# A minibinder against a Chloroflexota response regulatory domain

A phenylalanine near the end of a helix gives this site its most distinctive feature, an aromatic ring beside a strand of nonpolar side chains. The target is a response regulatory domain-containing protein from Chloroflexota, possibly a single domain of it, and the binder has 93 residues. All structures and binding outcomes here are computer predictions, not measurements.

Target: MNALLTPQELAEMLQLNPATVTRKAKKGEIPAIKIGKQFRFDRDQIDKWLLQQTVGRPACILVIDDEPVVGQLFRDILDKNGCRVTTALRSPEALELVTRQRFDLIFLDLVMPGIDGSELFRHIRKIDKQVPIAIITGYPNSELLAKVKEQGPFIIMIKPITYDDILQAVNTFSRQPNSR

Starting binder: MKKPRQEQLYQVVLPDPSPPVSDRDLRFYRLALAANFASLRRAARNPEAMRLLGRRYGVETDDPAEILAELRRRVEEKQRAFDEYVRLVEERQ

Computed backbone of the complex, before any changes:
């Protein structure tokens, strides 16, 4: 059974009122499925559509994870959908990238061989105190929280990370129009 | 047949309100919390989706109503902590 959104549910997601969502769907401005006189919305289509609605420059996303397949997953989902994805497999590479440019959202896997991910987080925060960081972990109750708590804004996302998780996070956090 | 979409509940961790917390930081947390309530609302429409969410976040019952009650309590607790955090930040300006 497909998970279709009602106008009310989509309106909550977009921070619009339901009448606006219905009006835009009727005009073809939002991808919609018409069932009788009512509109329904496929969540996957909406998430992809939202990525393409950004005015101005593409959202710049940094993914810090030692597994190349993770970076490739993010690129497969996000590149050419209103985002520009840069990946780093190692701590020094990540710090160099954050020093050279600003990112709209950073995904950081703290469990990487040979490094203390909490120290990497701390160093990134010395360079950019405001960038949203999504920390990816399988252990949400770890002592990790105690180590990173004072380093500015972040959220935690629980492994395993899915296609839907990536789209939702980018749509939620990287669509701030004045992010630089 | 497509399974219910797996929802994500962001764990929001609020740092010490000193040094100054920017409006952008507050917006970031507000967006995460709003997304969590929306995720619960979506999962609540489908018992299988709620069970999936409960398993993802370590709720030990398989009863959708009990799962929703527990996850809502967690999300509401974090919202209250954020509301107090905002009050503290505004007092320090």
């Amino acid at each position: 059974m497909n998970a279709l959104l009602t106008p009310q549910e989509l309106a909550e997601m977009l921070q619009l009122n339901p009448a606006t969502v219905t009006r835009k769907a009727k005009k073809g401005e939002i991808p919609a499925i018409k069932i009788g006189k009512q509109f329904r919305f496929d969540r996957d289509q909406i998430d992809k559509w939202l990525l393409q609605q950004t005015v101005g420059r593409p959202a710049c996303i940094l993914v810090i994870d030692d597994e190349p397949v993770v970076g490739q997953l993010f690129r497969d989902i996000l590149d050419k959908n209103g985002c520009r994805v840069t990946t780093a497999l190692r701590s020094p590479e990540a710090l160099e990238l954050v020093t050279r440019q600003r990112f709209d959202l950073i995904f950081l896997d703290l469990v990487m061989p040979g490094i203390d991910g909490s120290e990497l987080f701390r160093h990134i925060r010395k360079i950019d105190k405001q960038v949203p960081i999504a920390i990816i972990t399988g252990y949400p109750n770890s002592e990790l929280l105690a180590k990173v708590k004072e380093q500015g804004p972040f959220i935690i996302m629980i492994k395993p990370i899915t296609y839907d998780d990536i789209l939702q996070a980018v749509n939620t956090f990287s669509r701030q129009p004045n992010s630089r | 047949m497509k399974k219910p979409r797996q929802e994500q509940l962001y764990q929001v961790v609020l740092p010490d309100p000193s040094p100054p917390v920017s409006d952008r930081d507050l917006r970031f947390y507000r967006l995460a919390l709003a997304a969590n309530f929306a995720s619960l609302r979506r999962a609540a429409r489908n018992p299988e989706a709620m069970r999936l969410l409960g398993r993802r976040y370590g709720v030990e019952t398989d009863d959708p109503a009990e799962i929703l009650a527990e996850l809502r309590r967690r999300v509401e607790e974090k919202q209250r902590a954020f509301d107090e955090y905002v009050r503290l930040v505004e007092e320090r300006q």

The ring belongs to target F173, and the strand runs from F154 to M157. Each variant edits the binder and is compared with the baseline, the best design up to that point.

## Y to M at position 10

Binder Y10, in a loop, lies against target I155, M157, Q168 and F173. With methionine there, the variant is predicted to bind far worse, and no reliable pose emerges. Methionine is also nonpolar, so the patch probably needs the breadth and rigidity of a ring.

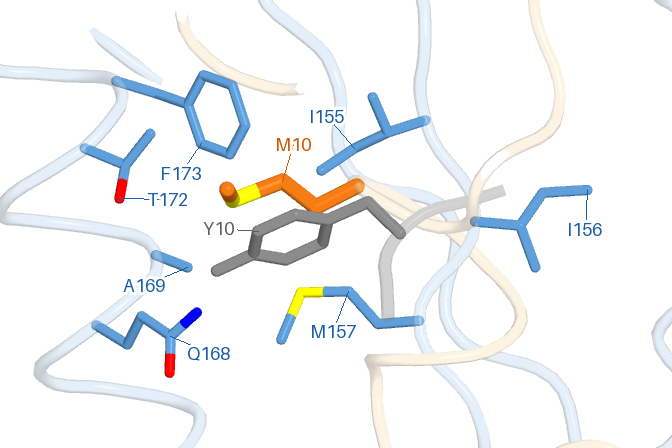
Y to M at position 10 overlaid on the baseline pose near target I155, M157 and F173, with the old side chain gray, the new one orange and target residues blue. These views use one predicted model apiece and draw its polar contacts as dashes; the text goes by what most predictions agree on, which may be fewer bonds.

## L to R at position 9

The neighboring L9 only grazes target I156. Arginine is nevertheless predicted to be severely damaging, leaving the binder's placement uncertain. So faint a contact does not explain the loss, though leucine may help shape the loop.

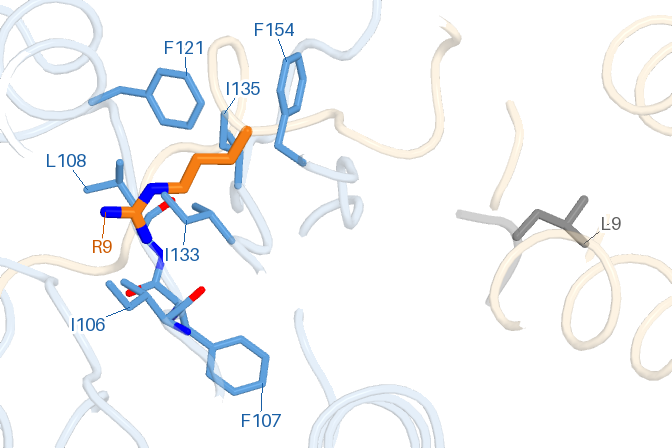
L to R at position 9 overlaid on the baseline pose, with target F107, I133, I135 and F154.

## Q to F at position 11, P to T at 15, R to F at 24

Q11 pairs backbone to backbone with target I156, P15 rests on target E150, and R24 hydrogen-bonds to the backbone of target S179. The variant is a much poorer predicted binder, with no dependable pose. Three contact points change at once, so the cause cannot be singled out.

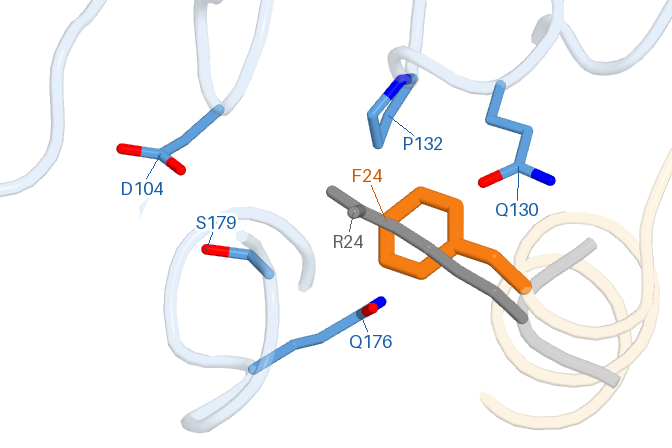
R to F at position 24 overlaid on the baseline pose, near target D104, Q130 and S179.

## L to E at position 9, D to N at 25, S to G at 39

D25 sits against target P153, while L9 and S39 brush target I156 and Q168, respectively. The predicted effect is strongly negative, and the complex cannot be modelled with confidence. Both charged replacements for L9 accompany large losses, although here glycine could also loosen the first helix.

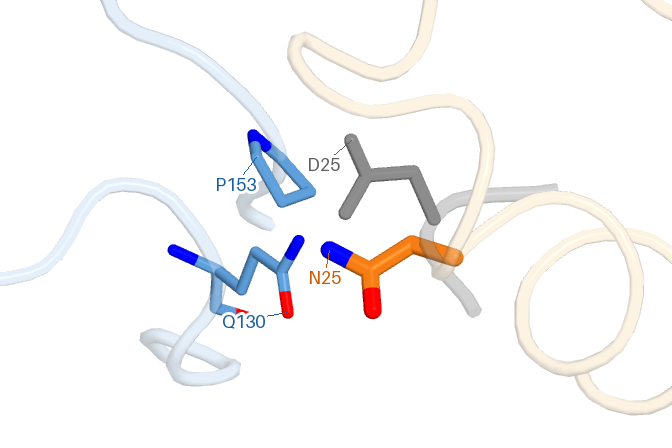
D to N at position 25 overlaid on the baseline pose, beside target Q130 and P153.

## Q to Y at position 8, A to V at 32, R to I at 42

Q8 contacts target M157, A32 meets target F173, and R42 lies near the like charge of target R43. This variant is expected to be a far weaker binder and finds no convincing pose. Any relief from charge repulsion seems outweighed, perhaps by crowding at position 8 or 32.

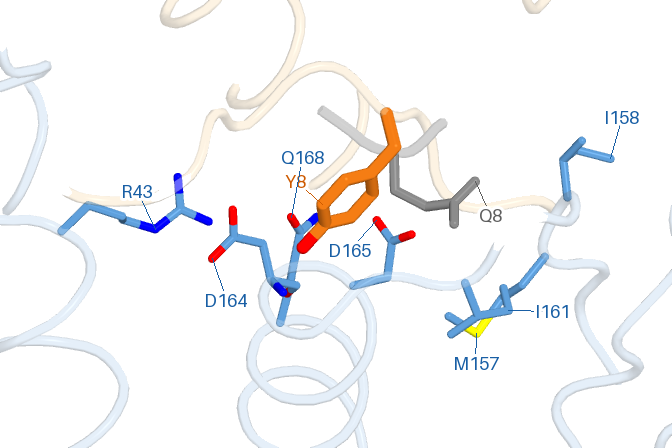
Q to Y at position 8 overlaid on the baseline pose, near target M157, D165 and Q168.

## R to P at position 5, V to M at 13, R to M at 42

R5 forms salt bridges with target D44, D47 and D164, V13 leans on target K149 and F154, and R42 is close to target R43. The variant is predicted to bind much worse, without a trustworthy pose. Proline cannot make salt bridges, and methionine favors a strand less than valine does; either could contribute.

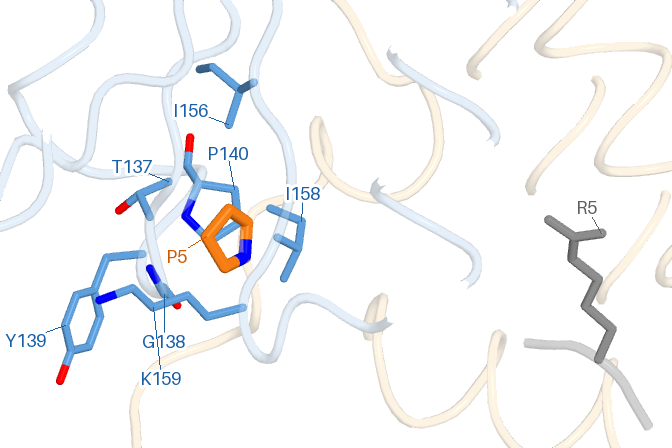
R to P at position 5 overlaid on the baseline pose, with target Y139, I156 and I158.

## A to P at position 38

A38, in the first helix, has no lasting contact with the target. Proline is predicted to be tolerated, but brings no gain and is not kept. It just reaches target E12, suggesting that the interface depends little on this part of the helix.

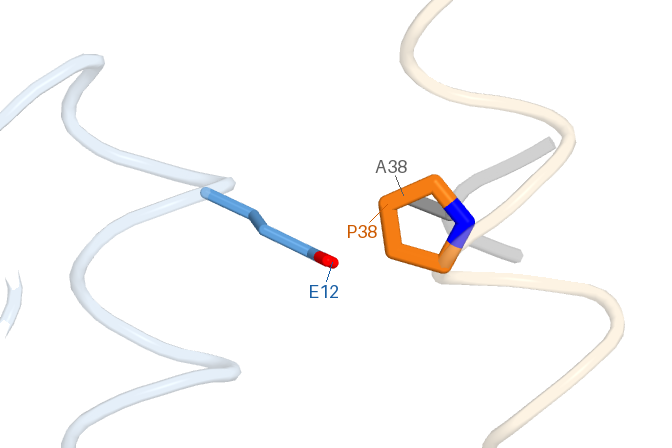
A to P at position 38, near target E12.

## D to Q at position 25, L to K at 31, R to K at 56

D25 rests on target P153, and L31 skims target T172 and F173. R56, in the second helix, hydrogen-bonds to the backbone of target I158 and P160 and pairs with target D165. The variant is a better predicted binder and becomes the baseline.

Q25 stays on P153, and K31 settles against T172. K56 retains the P160 bond and the salt bridge, and now packs against I158. Removing a charge beside a nonpolar proline may help, but the gain belongs to the three edits together.

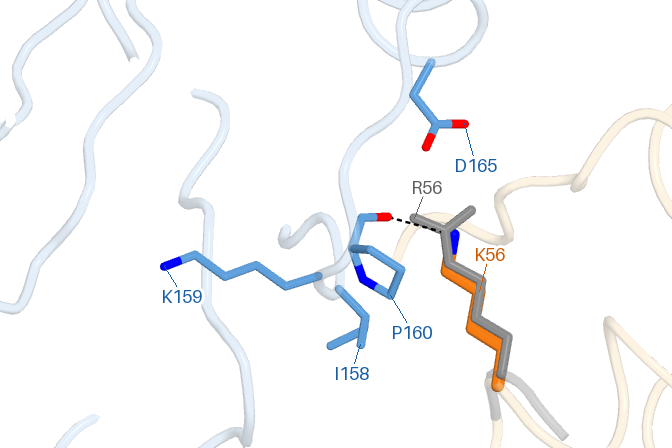
R to K at position 56, with target I158, P160 and D165.

## K to Y at position 2, Q to F at 25, Y to R at 29

K2 makes no steady contact, while Q25 and Y29 share target P153. The combination is predicted to be highly damaging. The binder adopts another pose, with Y2 on target P160, F25 on target F154 and I155, and R29 grazing target N171 and T172. Leaving P153 may cost more than these new contacts return.

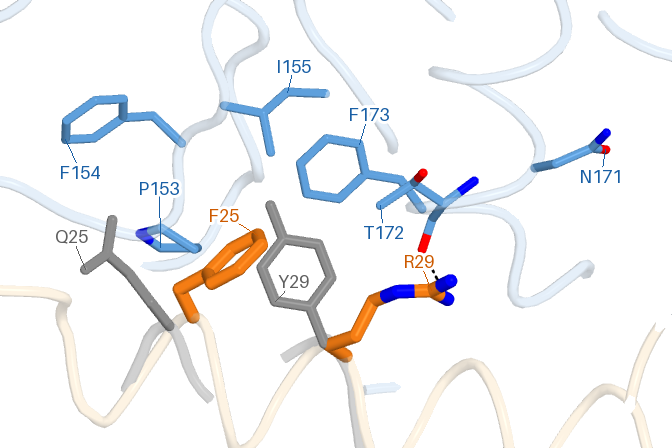
Q to F at position 25 and Y to R at 29, with the old binder overlaid on the new pose near target P153, F154, I155 and T172.

## K to R at position 2, D to K at 16, Y to W at 29

K2 is free of the target, D16 lies near the like charge of target E150, and Y29 covers target P153. The variant is expected to be a much weaker binder, and its pose is unresolved. Reversing the charge near E150 looks sensible on paper, but tryptophan may be too bulky beside P153. The edits cannot be separated.

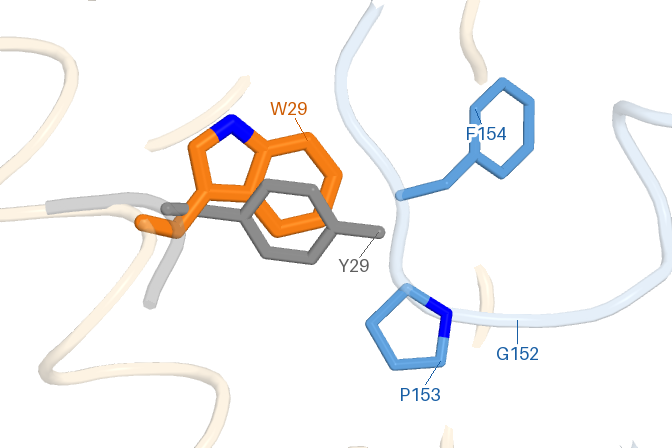
Y to W at position 29 overlaid on the baseline pose, near target G152, P153 and F154.

## K to F at position 56

K56 touches target I158, bonds to the backbone of target P160 and pairs with target D165. The predicted effect of phenylalanine is strongly negative. F56 keeps only the I158 contact, and hydrogen bonds from binder Q8 to D165 and from binder Y10 to target Q168 also vanish. This spot appears to need a positively charged hydrogen-bond donor, for which nonpolar packing is no substitute.

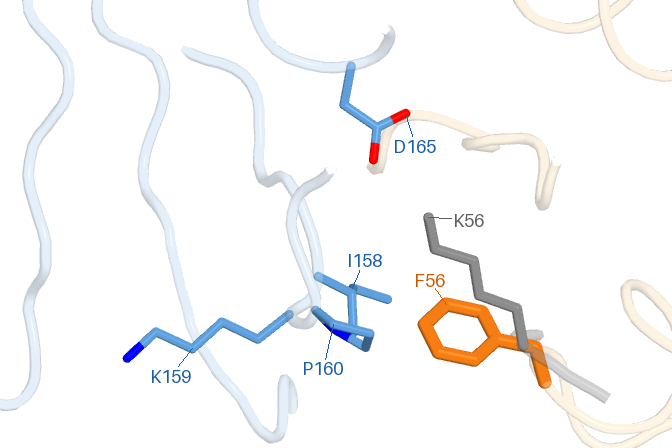
K to F at position 56, with target I158, P160 and D165.

## Q to Y at position 8

In this baseline, Q8 lies on target M157 and hydrogen-bonds to target D165 and the backbone of target I158. Tyrosine alone gives a far poorer predicted binder. Y8 touches M157 and D165 but makes neither bond, and binder K56 loses its hold on target I158 and P160. The ring probably crowds this polar network, which could also account for the earlier variant containing Y8.

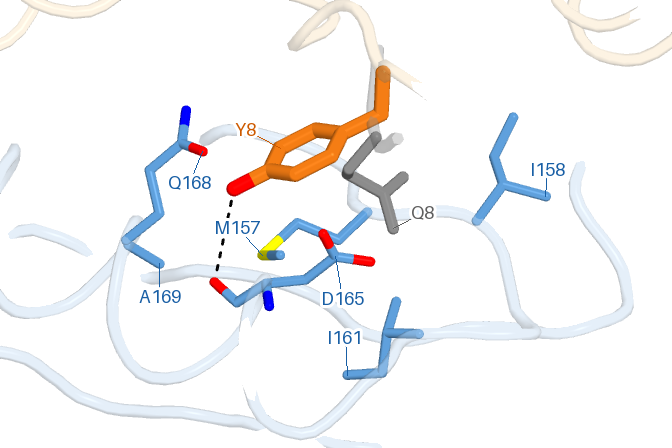
Q to Y at position 8, beside target M157, I158 and D165.

## Q to N at position 8, R to Y at 45, K to R at 56

Q8 and K56 both engage target I158 and D165, and R45 forms a salt bridge with target E9. The predicted effect is about neutral, so the baseline stands.

N8 bonds to target Q168, while binder Y10 switches from Q168 to the backbone of target A169. R56 bonds to the backbones of I158 and P160 and keeps the salt bridge, and Y45 hardly reaches E9. A small amide seems acceptable at position 8, and the E9 bridge may be dispensable, though gains could be masking losses.

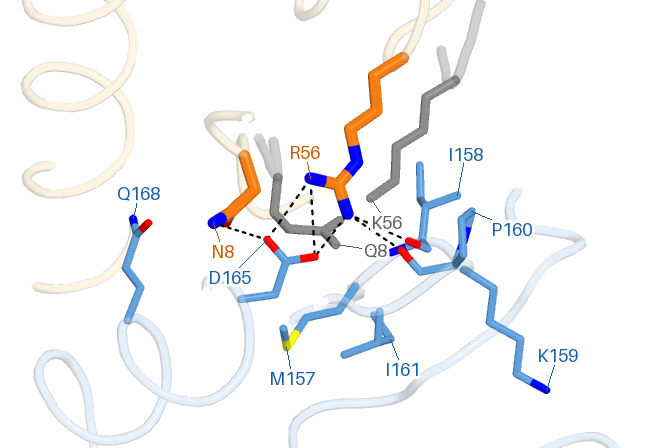
K to R at position 56 and Q to N at 8, with target I158, P160, D165 and Q168.

## L to I at position 14, F to Y at 28, A to T at 38

F28 nestles among target P132, P153, F154, I155 and F173. L14 grazes target K149, and A38 makes no regular contact. The variant is predicted to bind worse.

Y28 loses P153 and F154, I14 leaves the target, and T38 brushes target E12. Binder K56 also loses its bond to target P160. A hydroxyl in a nonpolar pocket is the likeliest cause, though it is not tested alone.

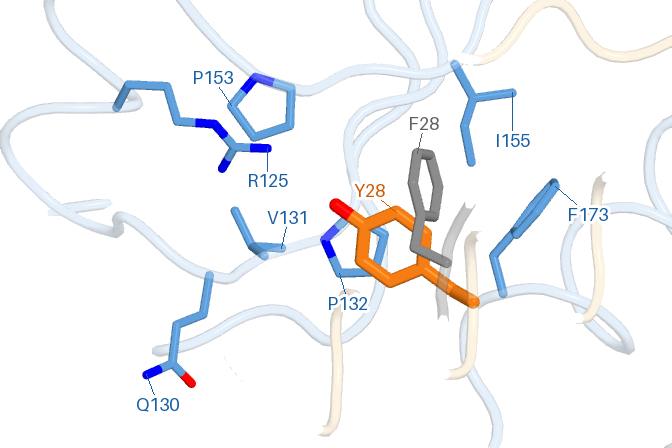
F to Y at position 28, among target P132, P153, I155 and F173.

## P to V at position 19

P19 sits in a loop with no persistent target contact. Valine is predicted to be advantageous and is carried forward. V19 rests against target E150. The benefit may come from this added packing, or from freeing the backbone of proline's constraint.

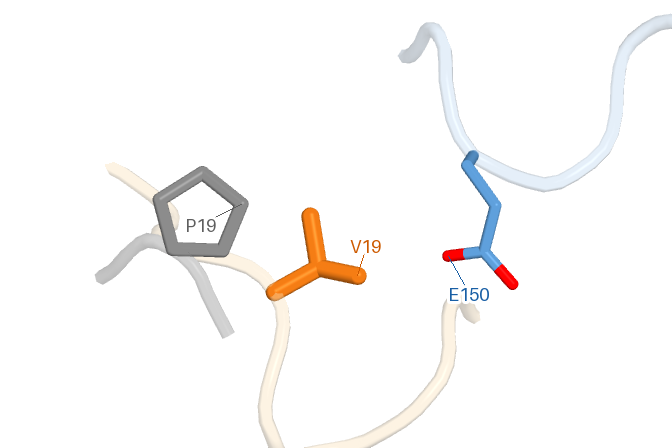
P to V at position 19, with the old binder overlaid on the new pose beside target E150.

## R to K at position 5, Y to L at 29, K to R at 56

R5 bridges target D44, D47 and D164 but is close to the positive target R43. Y29 now only skims target G152, P153 and F154, and K56 contacts target I158 and P160 without a salt bridge. The variant is expected to be a stronger binder, and all three edits enter the baseline.

K5 keeps the D44 bridge and touches D164 while avoiding R43. L29 fits against P153, and R56 restores both backbone bonds and the bridge to target D165. Binder V13 gains a backbone bond to F154, extending the strand pairing, although binder P15 and D16 give up contacts with target E150. Less repulsion and a closer fit are plausible reasons, but no single edit can take the credit.

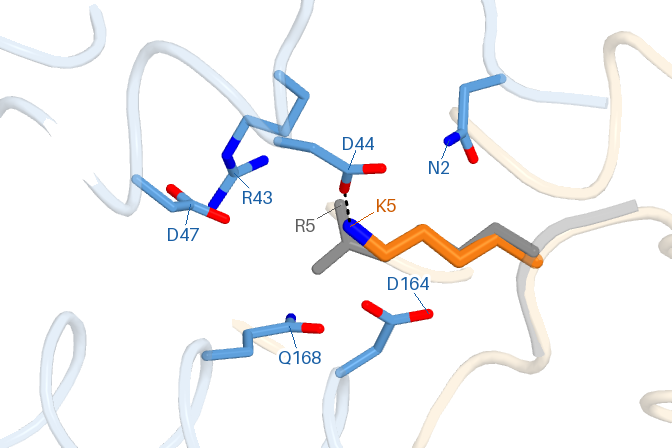
R to K at position 5, near target R43, D44, D47 and D164.

## K to A at position 31

K31 lies across target T172 and F173. Alanine is predicted to be tolerated, with no advantage, so lysine stays. A31 still touches F173, while binder F28 loses contact with target I133. The length and charge of lysine appear to add little here.

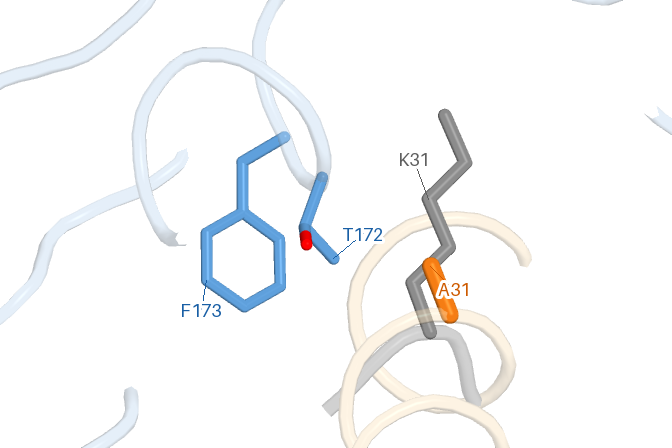
K to A at position 31, beside target T172 and F173.

## Y to W at position 10, V to K at 19, R to A at 56

Y10 covers target I155, M157 and F173, and V19 lightly touches target E150, Q151 and G152. R56 holds target I158, P160 and D165. The variant is predicted to bind far worse and is set aside.

W10 extends its contacts to target Q168 and A169, and K19 grazes E150, but A56 lets go of the target. Binder Q8, P15 and F28 each lose a contact too. The missing charge at position 56 is the leading suspect, as with phenylalanine there, so tryptophan cannot be judged separately.

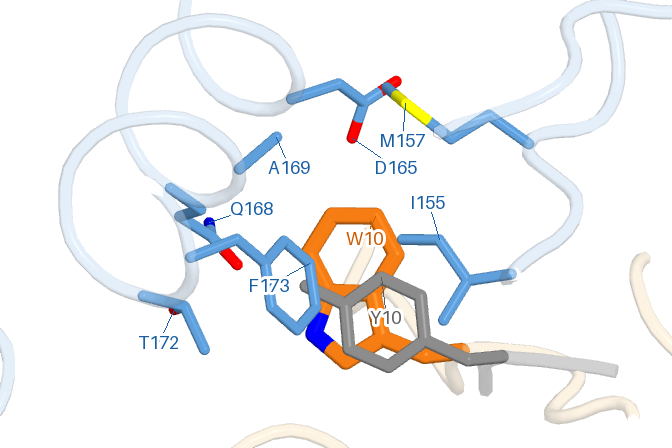
Y to W at position 10, among target I155, M157, Q168 and F173.

## The resulting design

The best design combines R to K at position 5, P to V at 19, D to Q at 25, Y to L at 29 and L to K at 31, with position 56 back at arginine. It is predicted to bind far better than the starting design, and its interface is modelled with confidence.

Final binder: MKKPKQEQLYQVVLPDPSVPVSDRQLRFLRKALAANFASLRRAARNPEAMRLLGRRYGVETDDPAEILAELRRRVEEKQRAFDEYVRLVEERQ

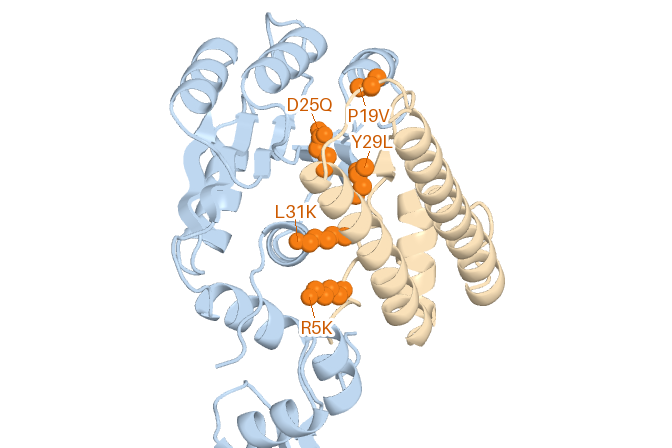
The final complex, with the target pale blue, the binder pale orange and side chains that differ from the start as orange spheres.

## What the target wants

The predictions favor covering target I155 and F173 with two aromatic rings, tyrosine at binder position 10 and phenylalanine at 28. Alongside them, binder Q11 and V13 pair with the backbone of target I156 and F154. Position 56 should be arginine or lysine, able to reach target D165 and the backbone around P160, and position 8 suits a small polar amide.

Around this core, the predictions favor valine at 19 and, on evidence from combined edits, lysine at 5 facing target D44, with glutamine at 25 and leucine at 29 on target P153. Positions 31 and 38 accept the substitutions tried singly.

The clearest things to avoid are methionine at 10, arginine at 9, tyrosine at 8 and a nonpolar residue at 56. Tyrosine at 28 and tryptophan or arginine at 29 are also suspect, though each appears only alongside other edits.